Scientist: The target is the bacterial heat shock protein HspQ: MSESKSKYKFAFGQQVHHKLFGYYGVIVAVDSCYKGEEQWYEIMARSRPPKEKPWYHVKKNDDIQTYVAERNLEVSPATNN

The starting binder is a nanobody, numbered sequentially: QVQLQESGGGTVQPGGSLKLSCSAAPEIFRRSALMGWFRQAPGQEREFVAGIYWIGGSTYYADSVKGRFTISRDNAMNAVYLQMNSVKAEDTAVYYCAASRSDFSLTSPEYYNYWGQGTQVTVSS

Backbone model:
């Protein structure tokens, strides 16, 4: 059955992989849409992902946090192959 | 215990140049997604000047300094620099180095985890 009721592909605590920069991290916060500054988007969102889709706060192993559009994340491919 | 330390401040004539340096403790530098410079003139709030991101290396500047200031990062020296060219009287301020573990916000001081003590820049004839 469709899980289309959920707007979000990822949940708090889920391990993810960044498609463009290739790093792994864990979801630590979820925004229903883009909540950053317009100038941040112009500088950092090079692939121009949609602002109206979810955006995620991702924590890397070194405690660095990044802000990432849903389109640029995927489920971690390193888990249990 | 000093986590961020600015240097290079001083007095400079209008139109002149000055280079500020920010040395970071290695553990702070390695964990910084964003480092930047803020400034505060007497009677004013601390305002964003320039920032540099670890991932991708992108830089960003306040409109008031675009084309005149350049931020750079030296990973070998655990340092960030602010090259100030064509300085104006309104650039007179205490300049602060700051670092954040998150790349989410540029211009809001509350998102920065670590701050230096500040270095005075005075533009006068």
């Amino acid at each position: 059955m469709s899980e289309s009721k959920s707007k979000y592909k990822f949940a708090f605590g889920q391990q993810v992989h960044h498609k463009l920069f290739g790093y792994y991290g864990v979801i630590v916060a979820v925004d229903s849409c883009y909540k950053g500054e317009e100038q941040w988007y112009e500088i950092m969102a090079r692939s121009r992902p949609p602002k109206e889709k979810p955006w995620y706060h991702v924590k890397k192993n070194d405690d660095i946090q990044t802000y990432v559009a849903e389109r640029n994340l995927e489920v971690s491919p390193a888990t249990n192959n | 215990q000093v986590q961020l330390q600015e240097s290079g401040g001083g007095t400079v004539q209008p139109g002149g140049s000055l280079k500020l340096s920010c040395s970071a403790a290695p553990e702070i530098f390695r964990r910084s997604a964003l480092m930047g410079w803020f400034r505060q003139a007497p009677g004013q709030e601390r305002e964003f000047v320039a920032g540099i991101y670890w991932i991708g290396g992108s830089t960003y500047y306040a409109d008031s300094v675009k084309g005149r200031f350049t931020i750079s990062r030296d990973n070998a020296m655990n340092a960030v620099y602010l090259q100030m060219n064509s300085v104006k009287a309104e650039d007179t301020a205490v300049y602060y180095c700051a670092a954040s573990r998150s790349d989410f916000s540029l211009t809001s001081p509350e998102y920065y985890n670590y701050w230096g003590q500040g270095t005075q820049v005075t533009v006068s004839s």

Where do they meet?

Colleague: The nanobody's CDR2 faces target F21, Y23, R46 and a helix bearing Q39, W40, I43 and M44. CDR3 reaches target K35 to E37, W40, H57 and the strand from Q65 to Y67. All structures and outcomes here are predictions, not measurements.

Scientist: Each step edits the incumbent, the best nanobody so far. First come S32R, F104S and S105N. In CDR1, S32 grazes target I64. In CDR3, F104 rests against target K35, G36, H57 and Y67, its backbone bonding to W40, while S105 hydrogen-bonds to E37. Better or worse?

Colleague: Far worse, by prediction, with no reliable placement on the target. Losing the large phenyl ring is a plausible cause, though the edits aren't separated.

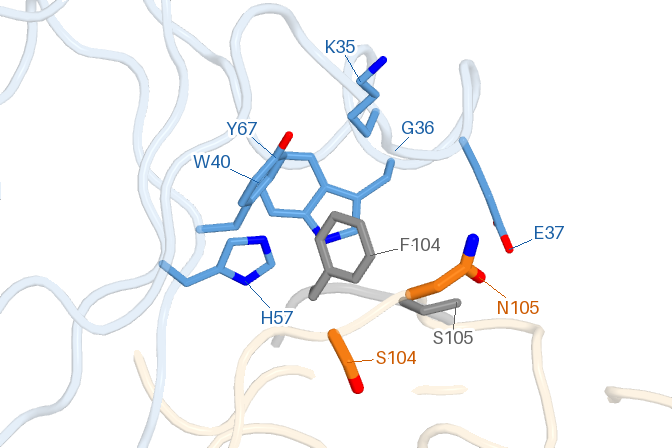
F104S and S105N, overlaid on the earlier pose near target E37, H57 and Y67, with old side chains gray, new ones orange and target residues blue. Each close-up shows one of several predicted models, with close polar atoms joined by dashes; only those that persist from model to model count as bonds in the text.

Scientist: Do S58R, F104W and S105F improve binding? S58, in CDR2, hydrogen-bonds to target R46.

Colleague: No, predicted binding falls. R58 bonds to the target backbone at I43 and M44 but sits near the like-charged R46. W104 keeps only target H57 and Y67, and F105 leans on E37 without a hydrogen bond. Repulsion and poorer fit may both contribute.

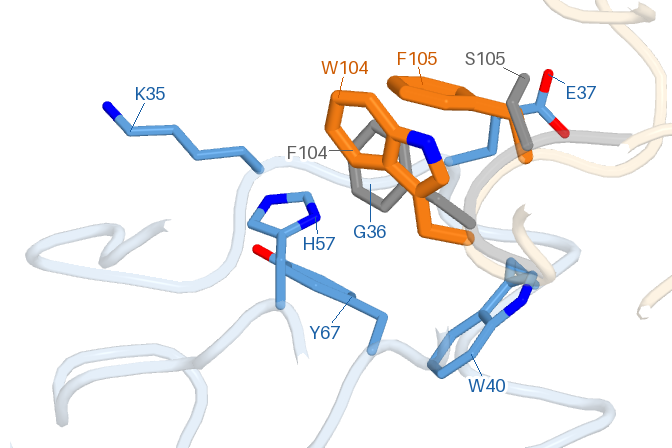
F104W and S105F beside target K35, G36, E37, W40, H57 and Y67.

Scientist: R31 in CDR1 skims target D62 and I64. What change is expected from R31S?

Colleague: None. Serine brushes those residues and D63, suggesting this peripheral arginine contributes little. The incumbent stays.

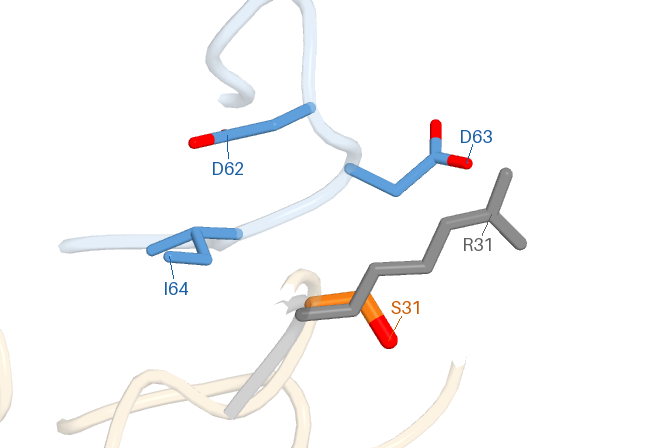
R31S near target D62, D63 and I64.

Scientist: Take F104T with L106F. L106 lightly contacts target E37, W40 and I43. Which way does binding move?

Colleague: Most likely sharply down, and the model cannot settle on a pose. Threonine probably cannot fill the space against target H57 and Y67, although F106 may share the blame.

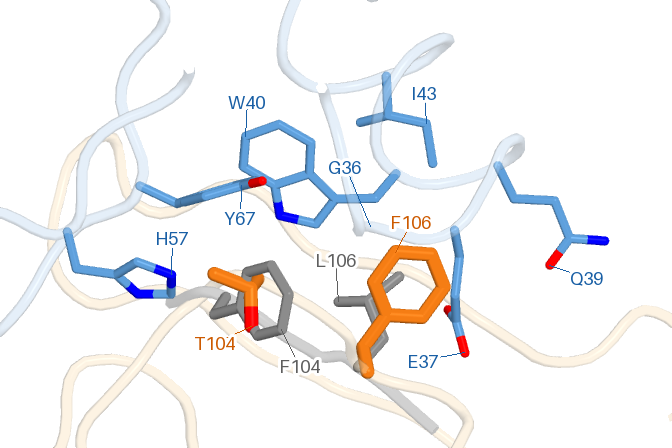
F104T and L106F near target W40, I43, H57 and Y67.

Scientist: Does S105H alone help, replacing the serine bonded to target E37?

Colleague: No, it is predicted to bind worse. Histidine finds no lasting contact, and binder F104 loses its backbone bond to target W40. The larger side chain may unsettle the loop.

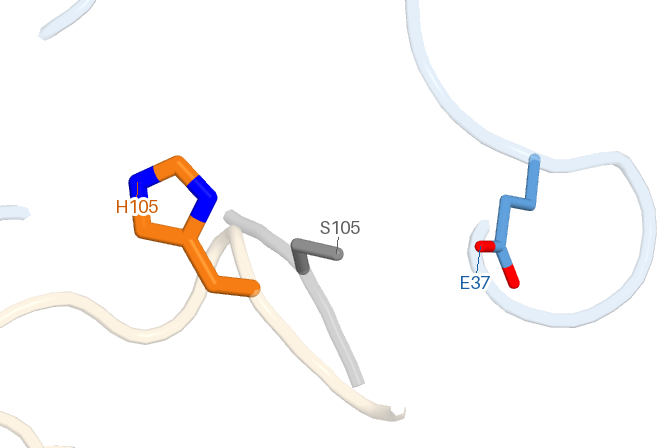
S105H beside target E37.

Scientist: D103 in CDR3 touches target T66 and makes hydrogen bonds involving backbone atoms with W40, Q65 and Y67. What is the forecast for D103R?

Colleague: Steep decline, with no dependable pose. Aspartate's short, acidic side chain can accept a hydrogen bond from the target backbone. Arginine is long and donates instead, so it probably disrupts that network.

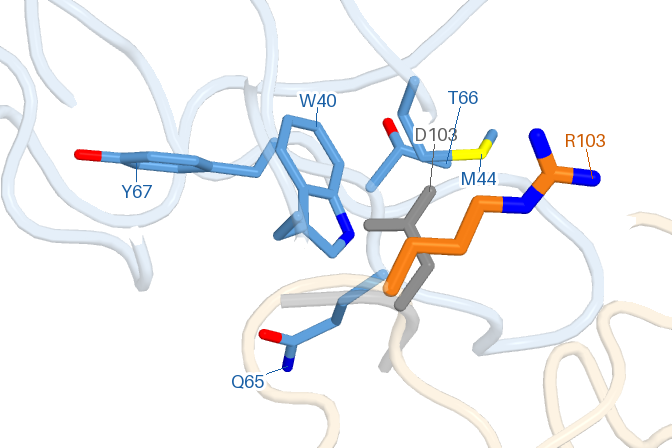
D103R among target W40, M44, Q65, T66 and Y67.

Scientist: R101 pairs backbone to backbone with target Q65. Is R101L better or worse?

Colleague: Worse, most likely. The pairing survives, but binder S58 loses its bond to target R46. The local contacts don't explain this, though losing positive charge near target D63 might matter.

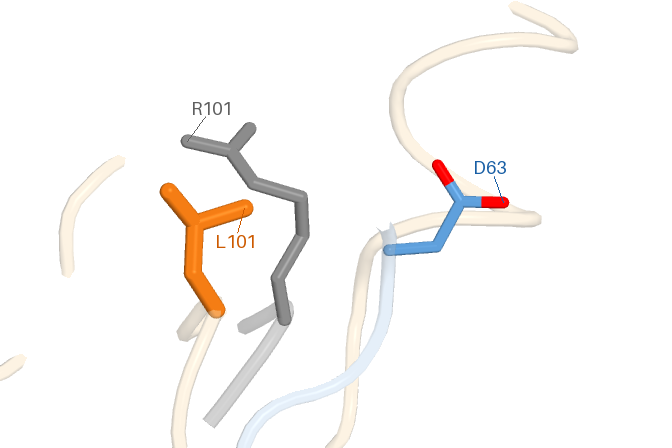
R101L near target D63.

Scientist: Do L106Y and T107S strengthen binding? L106 makes only light contacts, and T107 lies against target E37 and hydrogen-bonds to it.

Colleague: No, the prediction is weaker binding. Y106 bonds to target E37 and Q39 and touches W40, while S107 keeps the E37 bond. Binder S58 again loses target R46. Added local contacts need not improve the whole interface.

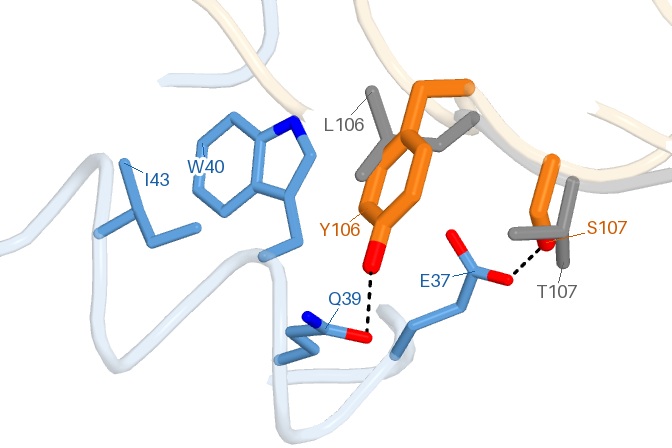
L106Y and T107S beside target E37, Q39, W40 and I43.

Scientist: Now R31S with Y60Q. Y60 in CDR2 lies against target Q39 and I43. The expected consequence?

Colleague: Decline, and the pose becomes uncertain. Since R31S alone is neutral, suspicion falls on Y60Q, which removes an aromatic face from the target helix.

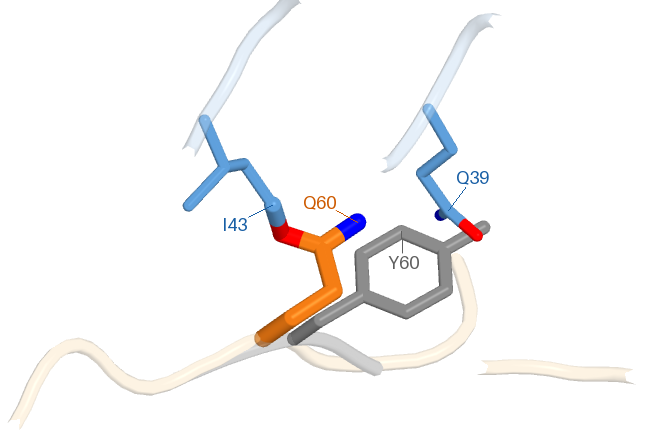
Y60Q beside target Q39 and I43.

Scientist: How about S32F, Y60L and L106Y, changing the residues near target I64 and along that helix?

Colleague: Most likely worse, again without a trustworthy pose. Leucine may be a poor substitute for the ring at binder position 60, but no edit is isolated.

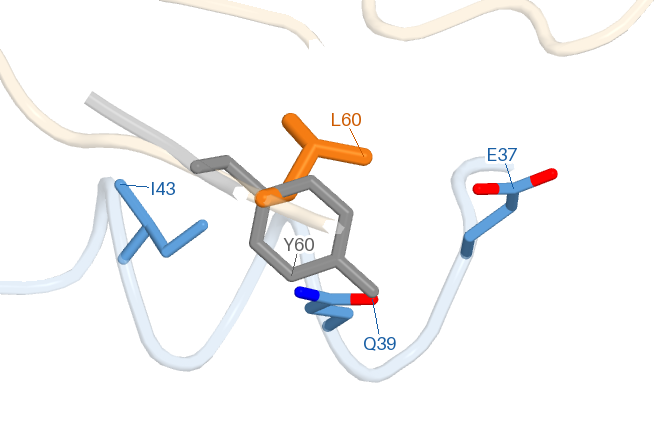
Y60L near target E37, Q39 and I43.

Scientist: Do Y53W and S58V help? Y53 in CDR2 contacts target W40 and M44, and S58 has its bond to R46.

Colleague: Yes, predicted binding rises, making this the new incumbent. W53 spans target F21 and M44, V58 grazes I43, and binder Y60 loses target Q39. The broader ring may suit this hydrophobic patch, though either edit could be responsible. The R46 bond appears dispensable.

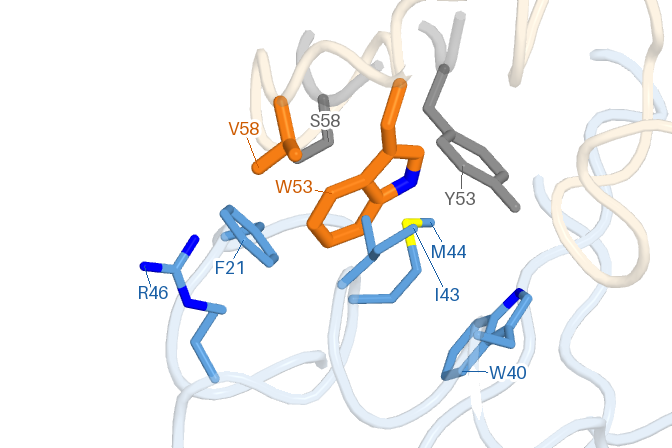
Y53W and S58V among target F21, W40, I43, M44 and R46.

Scientist: Next are W54L, G57S and R101Y. Neither CDR2 residue steadily touches the target, while R101 pairs with Q65. Your verdict?

Colleague: A predicted improvement, and all three carry forward. Y101 keeps the pairing and also lies against target Q65, while binder I55 loses target F21. L54 and S57 make no lasting contact but might shape their loop. Credit can't be assigned.

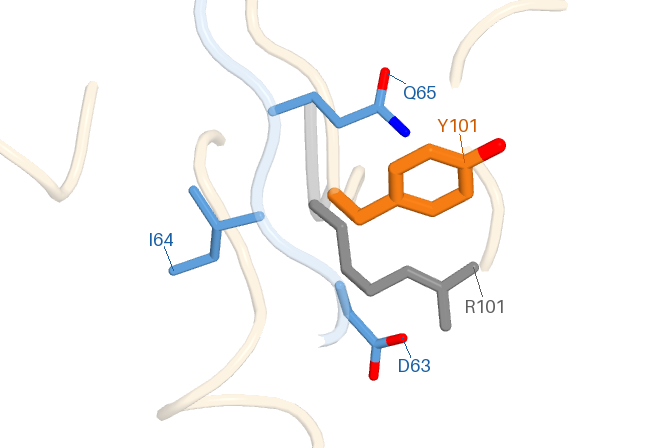
R101Y beside target D63, I64 and Q65.

Scientist: Y101K replaces that ring against target Q65. Better or worse?

Colleague: Better, most likely, so lysine joins the incumbent. The backbone pairing holds, and binder I55 regains target F21. Positive charge may suit nearby target D63, though no salt bridge appears. The previous gain may therefore owe more to CDR2 than to tyrosine.

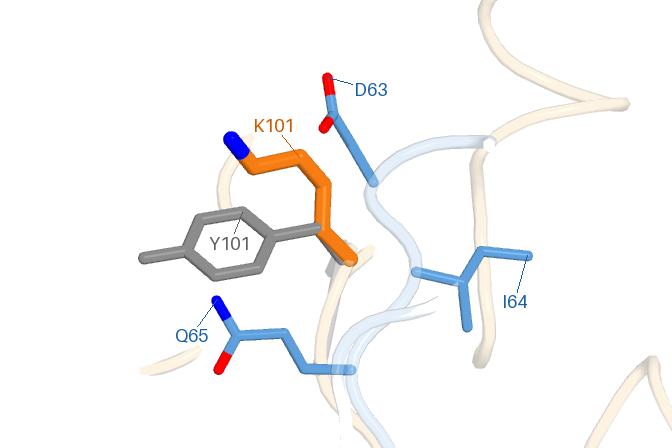
Y101K beside target D63, I64 and Q65.

Scientist: Do S102Y, F104M and S105N improve things? S102 skims target Q65, F104 holds its original contacts, and S105 now just brushes W40.

Colleague: No, computed binding drops sharply. Y102 rests on target Q65 and N105 grazes E37. M104 keeps target K35, H57 and Y67 but loses G36 and the W40 bond. Binder K101 gains target D63, while I55 and L106 lose target F21 and M44, respectively. Flexible methionine may brace the loop less well, but the other edits could contribute.

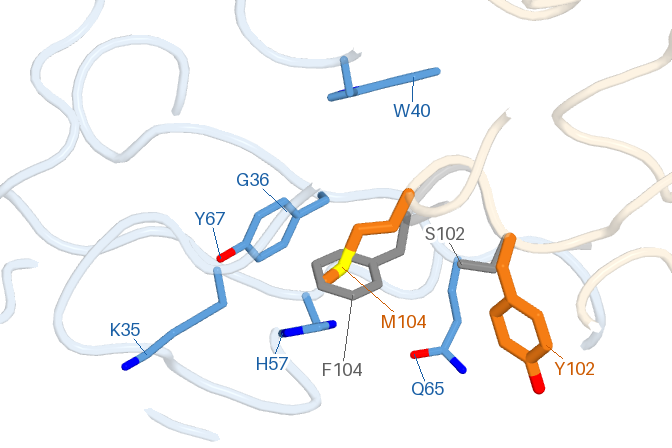
F104M and S102Y near target W40, H57, Q65 and Y67.

Scientist: Consider S32D, I55V and Y60N. S32 grazes target I64, I55 contacts F21, and Y60 contacts I43. What is expected?

Colleague: A large decline, with no convincing placement. Both CDR2 edits shrink side chains facing hydrophobic target residues, and D32 adds negative charge to a loop near target D62. Any could hurt.

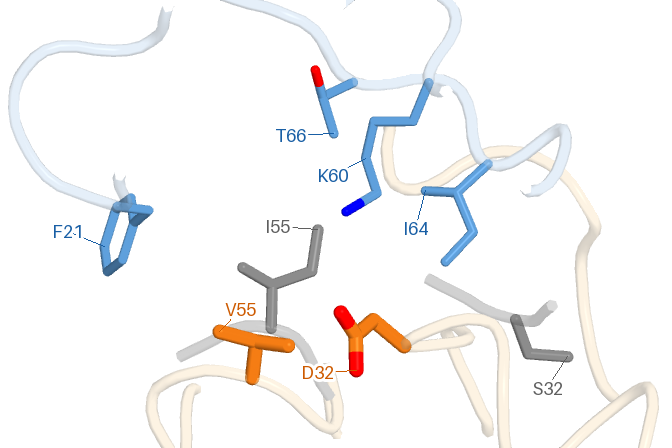
I55V and S32D, overlaid on the earlier pose near target F21, K60, I64 and T66.

Scientist: And G56Y, Y60W and K101V? G56 in CDR2 brushes target F21, Y60 meets I43, and K101 pairs with Q65. Up or down?

Colleague: Down, most likely. Y56 reaches target M44, W60 covers Q39 and I43, and V101 keeps the pairing. Binder W53, I55 and V58 gain target W40, I64 and M44, respectively, but W53 and I55 both leave target F21, and binder F104 loses its W40 bond. Extra bulk may displace CDR2, and the lost charge may also count.

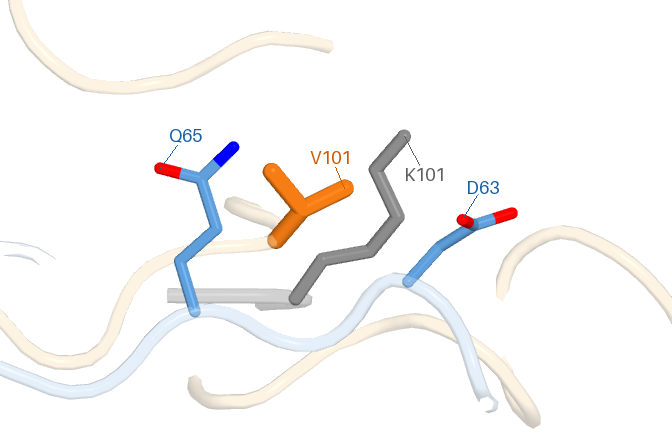
K101V near target D63 and Q65.

Scientist: Which design is best overall?

Colleague: The one carrying Y53W, W54L, G57S, S58V and R101K: QVQLQESGGGTVQPGGSLKLSCSAAPEIFRRSALMGWFRQAPGQEREFVAGIWLIGSVTYYADSVKGRFTISRDNAMNAVYLQMNSVKAEDTAVYYCAASKSDFSLTSPEYYNYWGQGTQVTVSS

It is predicted to bind far better than the start, with a confidently modelled interface.

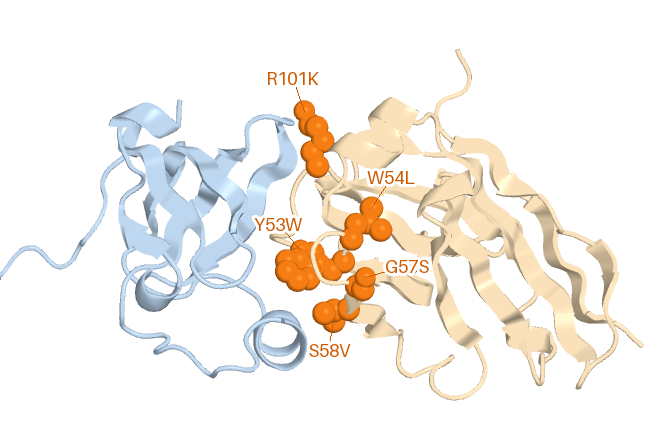
The final complex, with the target pale blue, the binder pale orange and side chains that differ from the start as orange spheres.

Scientist: So what does HspQ want from a binder?

Colleague: The predictions favor a CDR3 anchored by D103, short and acidic, bonding to target W40, Q65 and Y67. Beside it they favor phenylalanine at binder 104, against target K35, G36, H57 and Y67. Every variant replacing it fares worse, though always with other edits. Binder 101 pairs its backbone with target Q65, and lysine there beats tyrosine.

They also favor hydrophobic cover from binder W53 over target F21 and M44, I55 against F21, Y60 against I43, and L106 against W40, I43 and M44. Binder R31 touches target D62 but looks replaceable.

They discourage arginine at binder 103, histidine at 105, leucine at 101 and, less certainly, losing Y60 or placing positive charge beside target R46. Added bulk that makes new contacts while disturbing existing ones tends to be a poor trade.